A glutamate sits on a strand of this bacterial hydrogenase maturation factor, a negative charge beside a patch of hydrophobic side chains. That surface is the target for a 90-residue helical minibinder.

The target sequence is: MCLAIPAKITEIKNDSLATVDILGVTRDIALDLTPNAGVGDFVLVHAGFAIEVVDPEYAQETIDLVKQFPELIGAELPSAEVSAREETLR

The starting design is: SEYDRQRQDLKDMRAAAKAAGFEVLARILKHRIKILERLHARVEALQRRLKEDPSEADRLRMLRQALIDGMRSFVAILRALTRAALAAHN

A model of the two together, with the target as the first chain:
Amino acid sequence: MCLAIPAKITEIKNDSLATVDILGVTRDIALDLTPNAGVGDFVLVHAGFAIEVVDPEYAQETIDLVKQFPELIGAELPSAEVSAREETLR
Amino acid sequence: SEYDRQRQDLKDMRAAAKAAGFEVLARILKHRIKILERLHARVEALQRRLKEDPSEADRLRMLRQALIDGMRSFVAILRALTRAALAAHN
């Protein structure tokens, strides 16, 4: 999970587990460090944990900026770079 | 301290963004400094809980270490993003 891209919580599965969306990619993360997080919140994720809830306005500004540099997030969550890499791996 | 270095690194990144006239990046970095400060405060809070409540020591150590590792990755990723964004801006 990339700390540069805020993830949006789309579902709370239980007291300690949630589903997030990062640029269209869905992942499960632990809420042990952010037990107050809820659906619609943006979080920074590291090592399978949500580590901080961030303001939505700042989250969106960050997402918009990071999308301009897909090579920075290429191995983790790239739209264009993943297509090229998947083509190579096949 | 490592935290003092981390905080200064983000402040230097923000100063570079301001000097380049990249106001969106400067705003993002200002917000990220506040996030780092909150993460540090939570590391300190977990350390206090470890001293006061040994019954959950293993879990609290794991969570504290996840925050510490997250803070390191947070600064490294922001440094890479700042470098790429400023190069593209100039």
């Amino acid at each position: 999970m990339c700390l540069a891209i805020p993830a949006k919580i789309t579902e709370i599965k239980n007291d300690s587990l949630a589903t997030v969306d990062i640029l269209g990619v869905t992942r499960d993360i632990a809420l042990d460090l952010t037990p107050n997080a809820g659906v619609g919140d943006f979080v920074l994720v590291h090592a399978g944990f949500a580590i901080e809830v961030v303001d939505p306005e700042y989250a969106q500004e960050t997402i918009d900026l990071v999308k301009q540099f897909p090579e920075l997030i290429g191995a983790e969550l790239p739209s264009a770079e993943v297509s090229a890499r998947e083509e190579t791996l096949r | 301290s490592e935290y003092d270095r981390q905080r200064q690194d983000l402040k230097d990144m923000r100063a570079a963004a301001k000097a380049a006239g990249f106001e969106v990046l400067a705003r993002i970095l200002k917000h990220r400094i506040k996030i780092l400060e909150r993460l540090h405060a939570r590391v300190e809070a977990l350390q206090r809980r470890l001293k006061e409540d040994p019954s959950e020591a293993d879990r609290l150590r794991m969570l504290r270490q996840a925050l510490i590792d997250g803070m390191r990755s947070f600064v490294a990723i922001l440094r890479a993003l700042t470098r790429a964004a400023l190069a593209a801006h100039n």

All structures and binding outcomes here are computed predictions, not measurements.

At the start, the binder's second helix lies against the target's Glu52, Tyr58 and Glu61, while its third helix spans target residues including Asp32, Phe49 and Phe69. Each variant makes one substitution in the working design, the best so far, and is compared with it. Only improvements are carried forward.

## Variant 1: R42Y

R42Y, in the binder's second helix, brings a large predicted loss. The arginine forms a salt bridge with the target's Glu52 and hydrogen bonds to the backbone of its Leu33 and Ile51. Tyrosine only grazes Leu33, probably because a rigid, neutral ring cannot replace a flexible, charged donor.

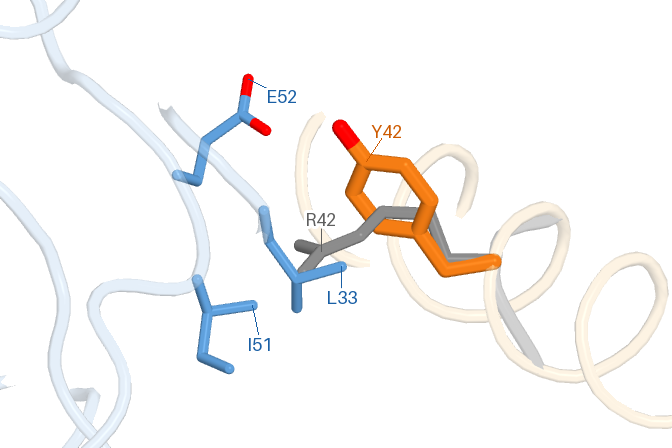
R42Y, with the old side chain in gray laid onto the new pose, the new one in orange, and target Leu33, Ile51 and Glu52 in blue. Only one of the repeated predictions is pictured each time, with dashes for its possible hydrogen bonds; some don't hold up in repeat predictions, and the text doesn't count them.

## Variant 2: R42L

With R42L, the modelled interface deteriorates sharply. Leucine has no polar group to take over the arginine's bonds and makes only slight contact with target Leu33. The binder shifts, and new backbone hydrogen bonds to target His46 evidently do not compensate.

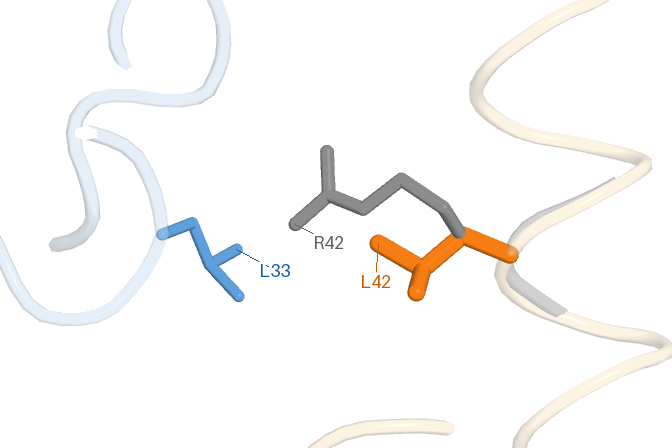
R42L beside target Leu33, with the old binder laid onto the new pose.

## Variant 3: I35L

I35L, also in the second helix, is predicted to be harmful. Isoleucine rests against the target's Leu44, Glu52 and Val54, whereas leucine loses Val54. The two side chains are the same size, so the position of the branch likely matters.

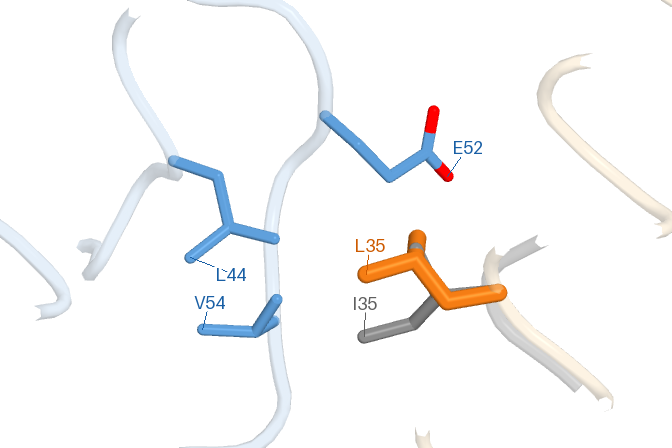
I35L with target Leu44, Glu52 and Val54.

## Variant 4: R38E

The predicted effect of R38E is strongly negative. This second-helix arginine makes its own salt bridge to target Glu52. Glutamate puts a like charge there instead, presumably turning attraction into repulsion, and some hydrophobic contacts elsewhere disappear too.

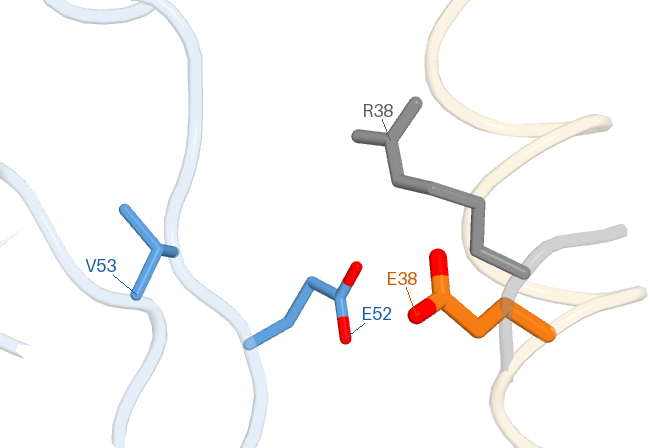
R38E near target Glu52 and Val53.

## Variant 5: R42M

R42M is predicted to be very harmful. Methionine merely brushes the target's Ile51 and Glu52, with none of the arginine's hydrogen bonds or charge pairing. Since methionine is also long and flexible, reach alone appears insufficient.

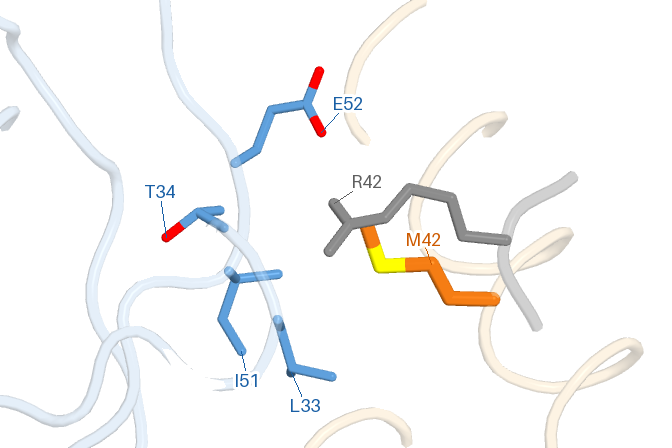
R42M among target Leu33, Thr34, Ile51 and Glu52.

## Variant 6: R38Y

A large predicted loss follows from R38Y. The salt bridge to target Glu52 gives way to glancing contact with that residue and neighbouring Ile51. The binder's Arg42 loses its own bridge as well, so the damage may come from leaving Glu52 without either partner.

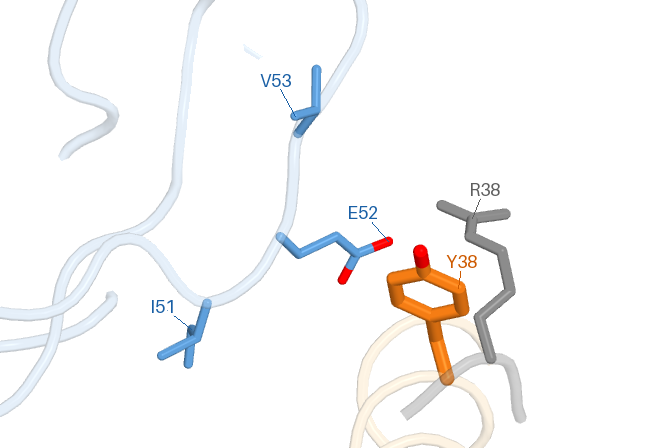
R38Y beside target Ile51, Glu52 and Val53.

## Variant 7: A66D

A66D, in the third helix, makes the modelled interface deteriorate badly. Alanine sits against target Phe49. Aspartate instead touches the target's Ala47 and forms a backbone hydrogen bond with its His46, while the binder's Leu63 and Leu67 lose some packing. A charge seems poorly suited to this hydrophobic patch.

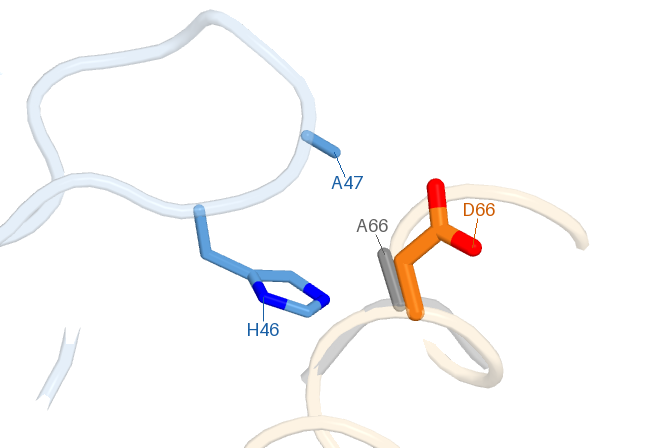
A66D with target His46 and Ala47, the old binder laid onto the new pose.

## Variant 8: H31Q

H31Q, in the second helix, has a negative predicted effect. Both histidine and glutamine lie against target Tyr58, so the contacts do not explain the difference. A flat ring may simply suit the tyrosine better.

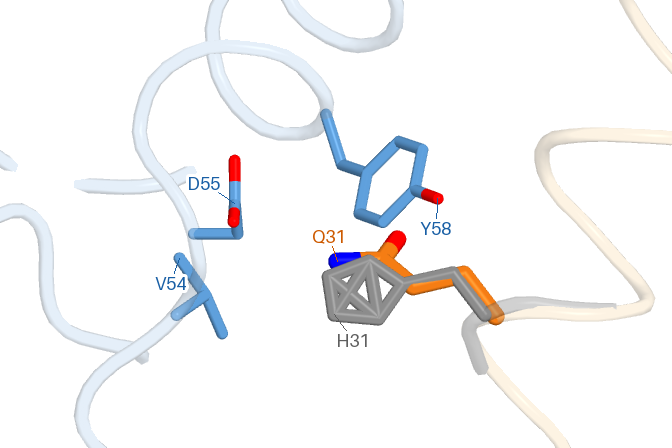
H31Q near target Val54, Asp55 and Tyr58.

## Variant 9: R42K

R42K gives a predicted gain and enters the working design. Lysine's charged amino group preserves the salt bridge to target Glu52 and the hydrogen bonds to the target backbone at Leu33 and Ile51. Why it outranks arginine is unclear from the contacts, especially as the binder's Arg38 loses its salt bridge and its Ile35 and Ile77 lose some packing.

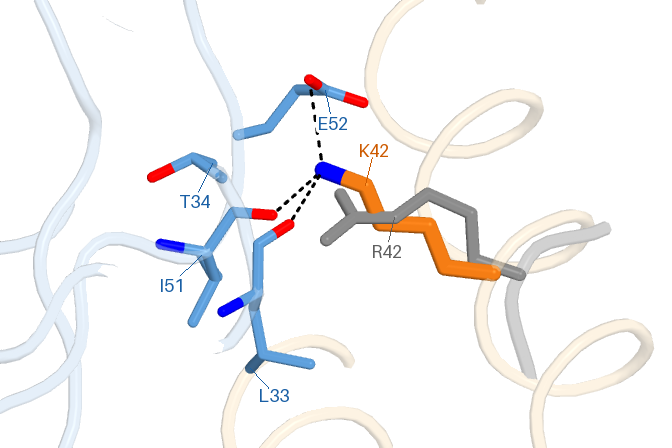
R42K among target Leu33, Thr34, Ile51 and Glu52.

## Variant 10: R59N

R59N, in the third helix, is predicted to be harmless, with no advantage that would carry it forward. Arginine pairs with target Asp32, while asparagine finds no lasting partner. That salt bridge seems to contribute little, although new packing by the binder's Val24 and Ile77 could offset its loss.

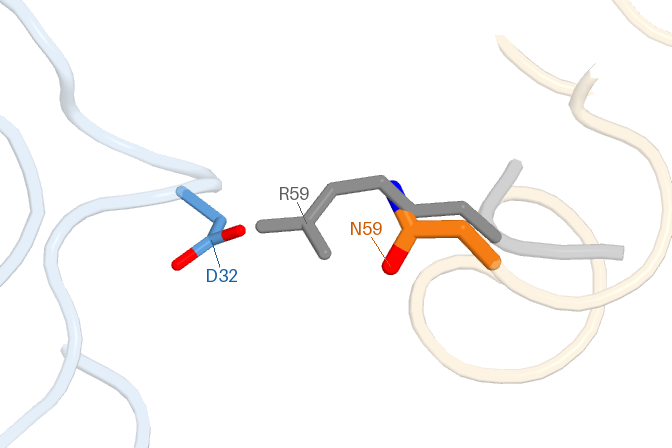
R59N near target Asp32.

## Variant 11: K42H

K42H produces a large predicted loss. Histidine hydrogen bonds to target Glu52 but gives up lysine's salt bridge and backbone bonds, and the return of binder Arg38's bridge does not rescue it. Shorter and mostly neutral, histidine probably cannot serve the glutamate and the backbone at once.

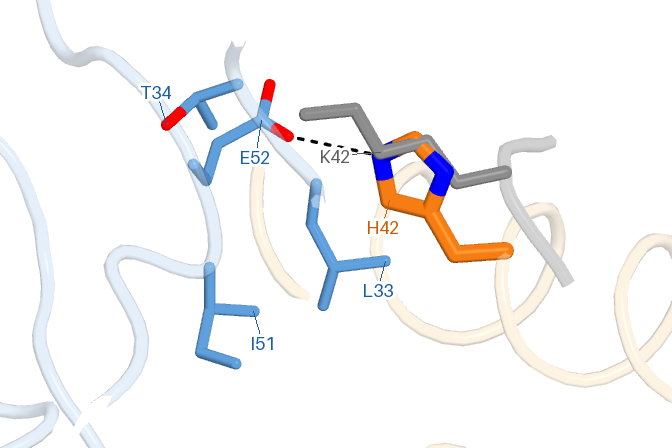
K42H with target Leu33, Thr34, Ile51 and Glu52.

## Variant 12: L63K

The modelled interface deteriorates with L63K, in the third helix. Lysine keeps leucine's contacts with the target's Asp32, Leu33 and Phe49, and even adds a salt bridge to Asp32. The contacts alone do not explain the loss, but pulling a charge out of water beside hydrophobic residues may cost more than the bridge returns.

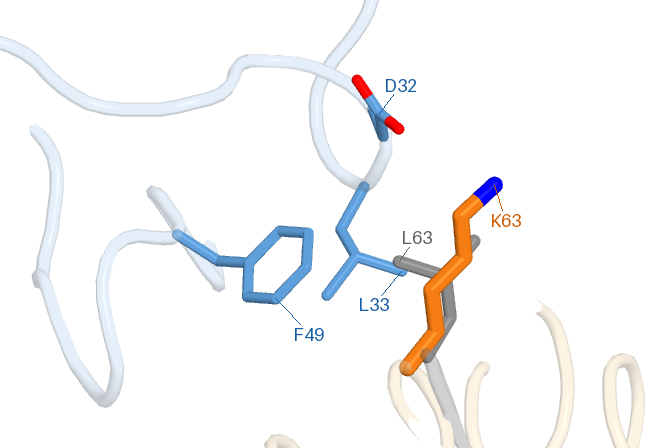
L63K against target Asp32, Leu33 and Phe49.

## Variant 13: A66V

A66V is predicted to be helpful, and it joins R42K in the working design. Valine retains alanine's contact with target Phe49 and also reaches target Ala47, while the binder's Met62 now meets Phe49 too. A little more nonpolar bulk appears to fill the spot that aspartate suits so poorly.

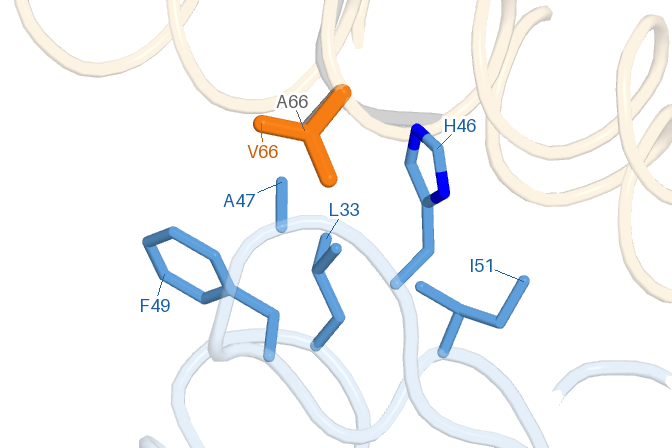
A66V among target Leu33, His46, Ala47, Phe49 and Ile51.

## Variant 14: R59Y

The predicted effect of R59Y is neutral, so arginine stays. Tyrosine replaces the salt bridge to target Asp32 with a hydrogen bond. Together with the asparagine variant, this suggests that binder position 59 does not need a charge.

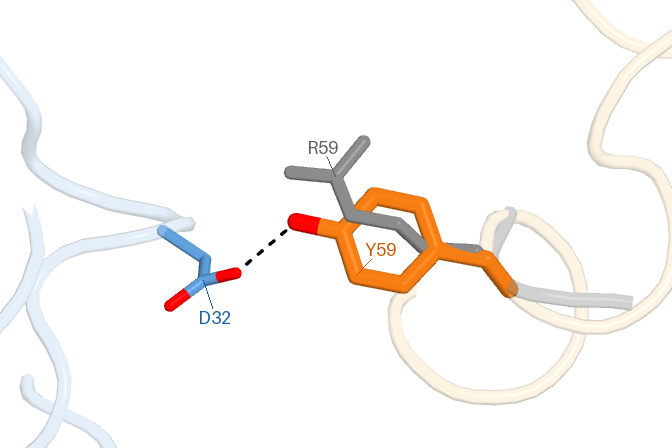
R59Y beside target Asp32.

## Variant 15: H31Y

H31Y brings neither a predicted gain nor a loss, and is not kept. In the working design, histidine now touches the target's Val54, Asp55 and Tyr58 and hydrogen bonds to the Asp55 backbone. Tyrosine does the same, which fits the idea that a ring serves better here than glutamine.

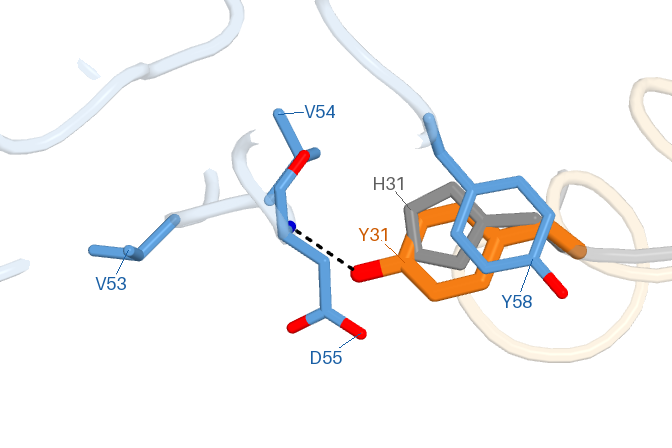
H31Y with target Val53, Val54, Asp55 and Tyr58.

## Variant 16: A84K

A84K, late in the third helix, leaves the prediction about level, and alanine remains. Lysine preserves the contact with target Phe69 and adds packing and a salt bridge with target Glu71. Competition from water may leave that charge pair little net benefit.

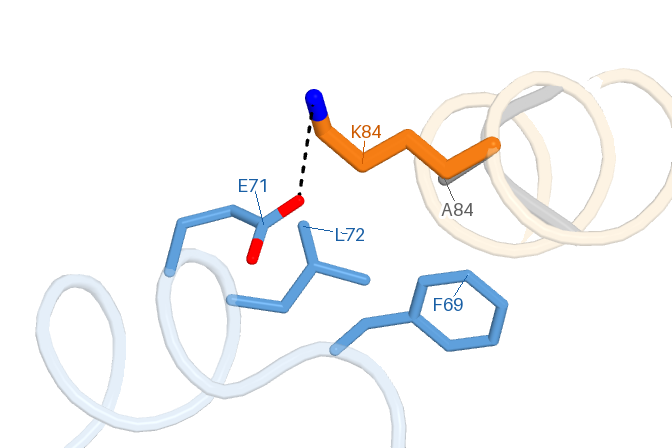
A84K near target Phe69, Glu71 and Leu72.

## Variant 17: R32S

With R32S, in the second helix, the modelled interface improves, and the working design takes the substitution. Arginine hydrogen bonds to the target backbone at Leu3 and Ala4, whereas serine bonds to target Tyr58. The binder's Ile35 also meets Tyr58 and its Arg38 regains the bridge to target Glu52, though some other packing is lost. The smaller side chain may let the helix settle more comfortably.

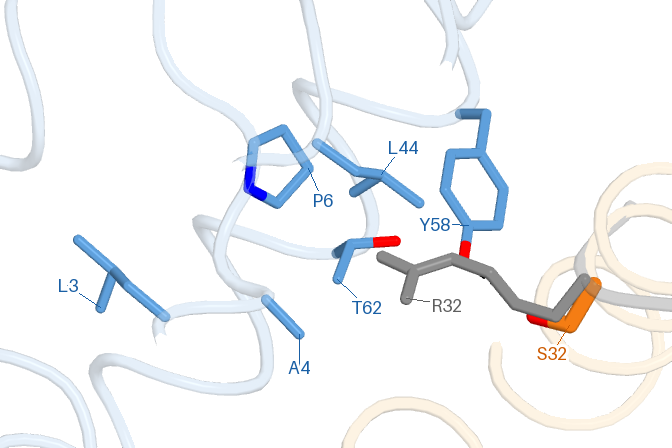
R32S among target Leu3, Ala4, Pro6, Leu44, Tyr58 and Thr62.

## Variant 18: K42R

Restoring arginine with K42R has essentially no predicted effect, so lysine stays. Both make the same bonds to the target's Leu33, Ile51 and Glu52. Lysine's earlier advantage may therefore depend on the surrounding sequence.

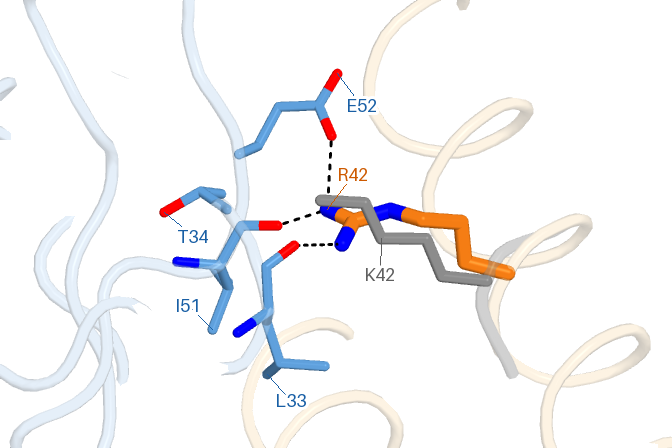
K42R with target Leu33, Thr34, Ile51 and Glu52.

## Variant 19: I77F

I77F, in the third helix, is predicted to be harmless but no better, and is not adopted. Isoleucine touches target Ala4, while the larger phenylalanine reaches the target's Leu3, Ile5 and Val66, leaving Ala4 to the binder's Phe74. This region seems to accept either hydrophobic shape.

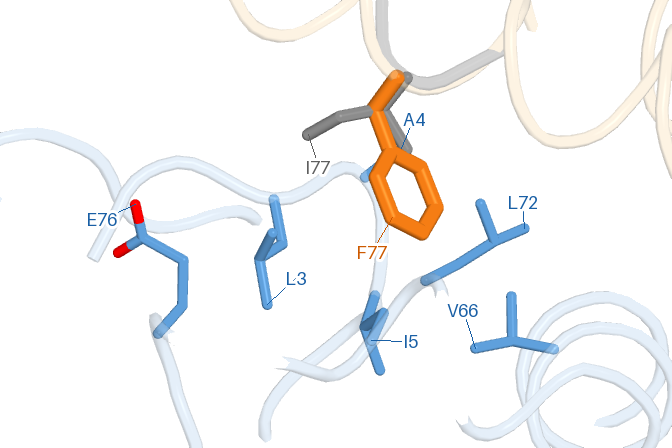
I77F among target Leu3, Ala4, Ile5, Val66, Leu72 and Glu76.

## The final design

The best design overall carries R32S/R42K/A66V. It shows a large predicted gain over the start, and its interface is modelled with confidence.

Its sequence is: SEYDRQRQDLKDMRAAAKAAGFEVLARILKHSIKILERLHAKVEALQRRLKEDPSEADRLRMLRQVLIDGMRSFVAILRALTRAALAAHN

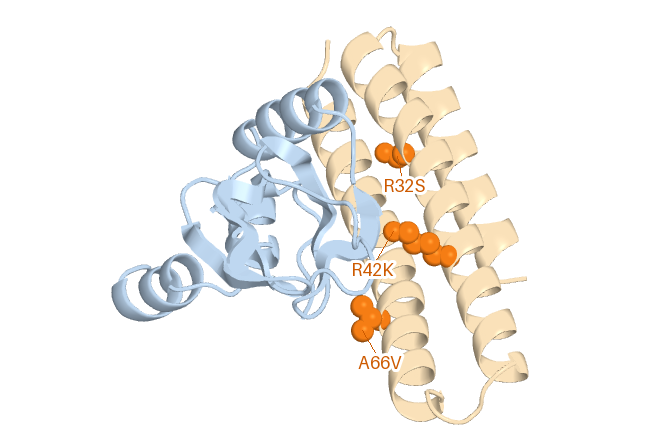
The final complex, with the target in pale blue, the binder in pale orange and the side chains of R32S/R42K/A66V as orange spheres.

## What this target wants

Above all, the predictions favor long, positive side chains facing target Glu52. At binder position 42, lysine or arginine pairs with that charge while bonding to the target backbone at Leu33 and Ile51; tyrosine, leucine, methionine and histidine are all strongly disfavored. At position 38, arginine fares far better than glutamate or tyrosine.

Around target Phe49, they favor nonpolar side chains: leucine at binder position 63 and valine at 66, avoiding lysine and aspartate respectively. Near target Tyr58, they favor a ring over glutamine at binder position 31, serine over arginine at 32, and isoleucine over leucine at 35.

Binder positions 59, 77 and 84 tolerate the substitutions tried. An extra salt bridge is no guarantee of a predicted gain: those to the target's Asp32 and Glu71 show no clear benefit, and trading a hydrophobic side chain near Phe49 for one is best avoided.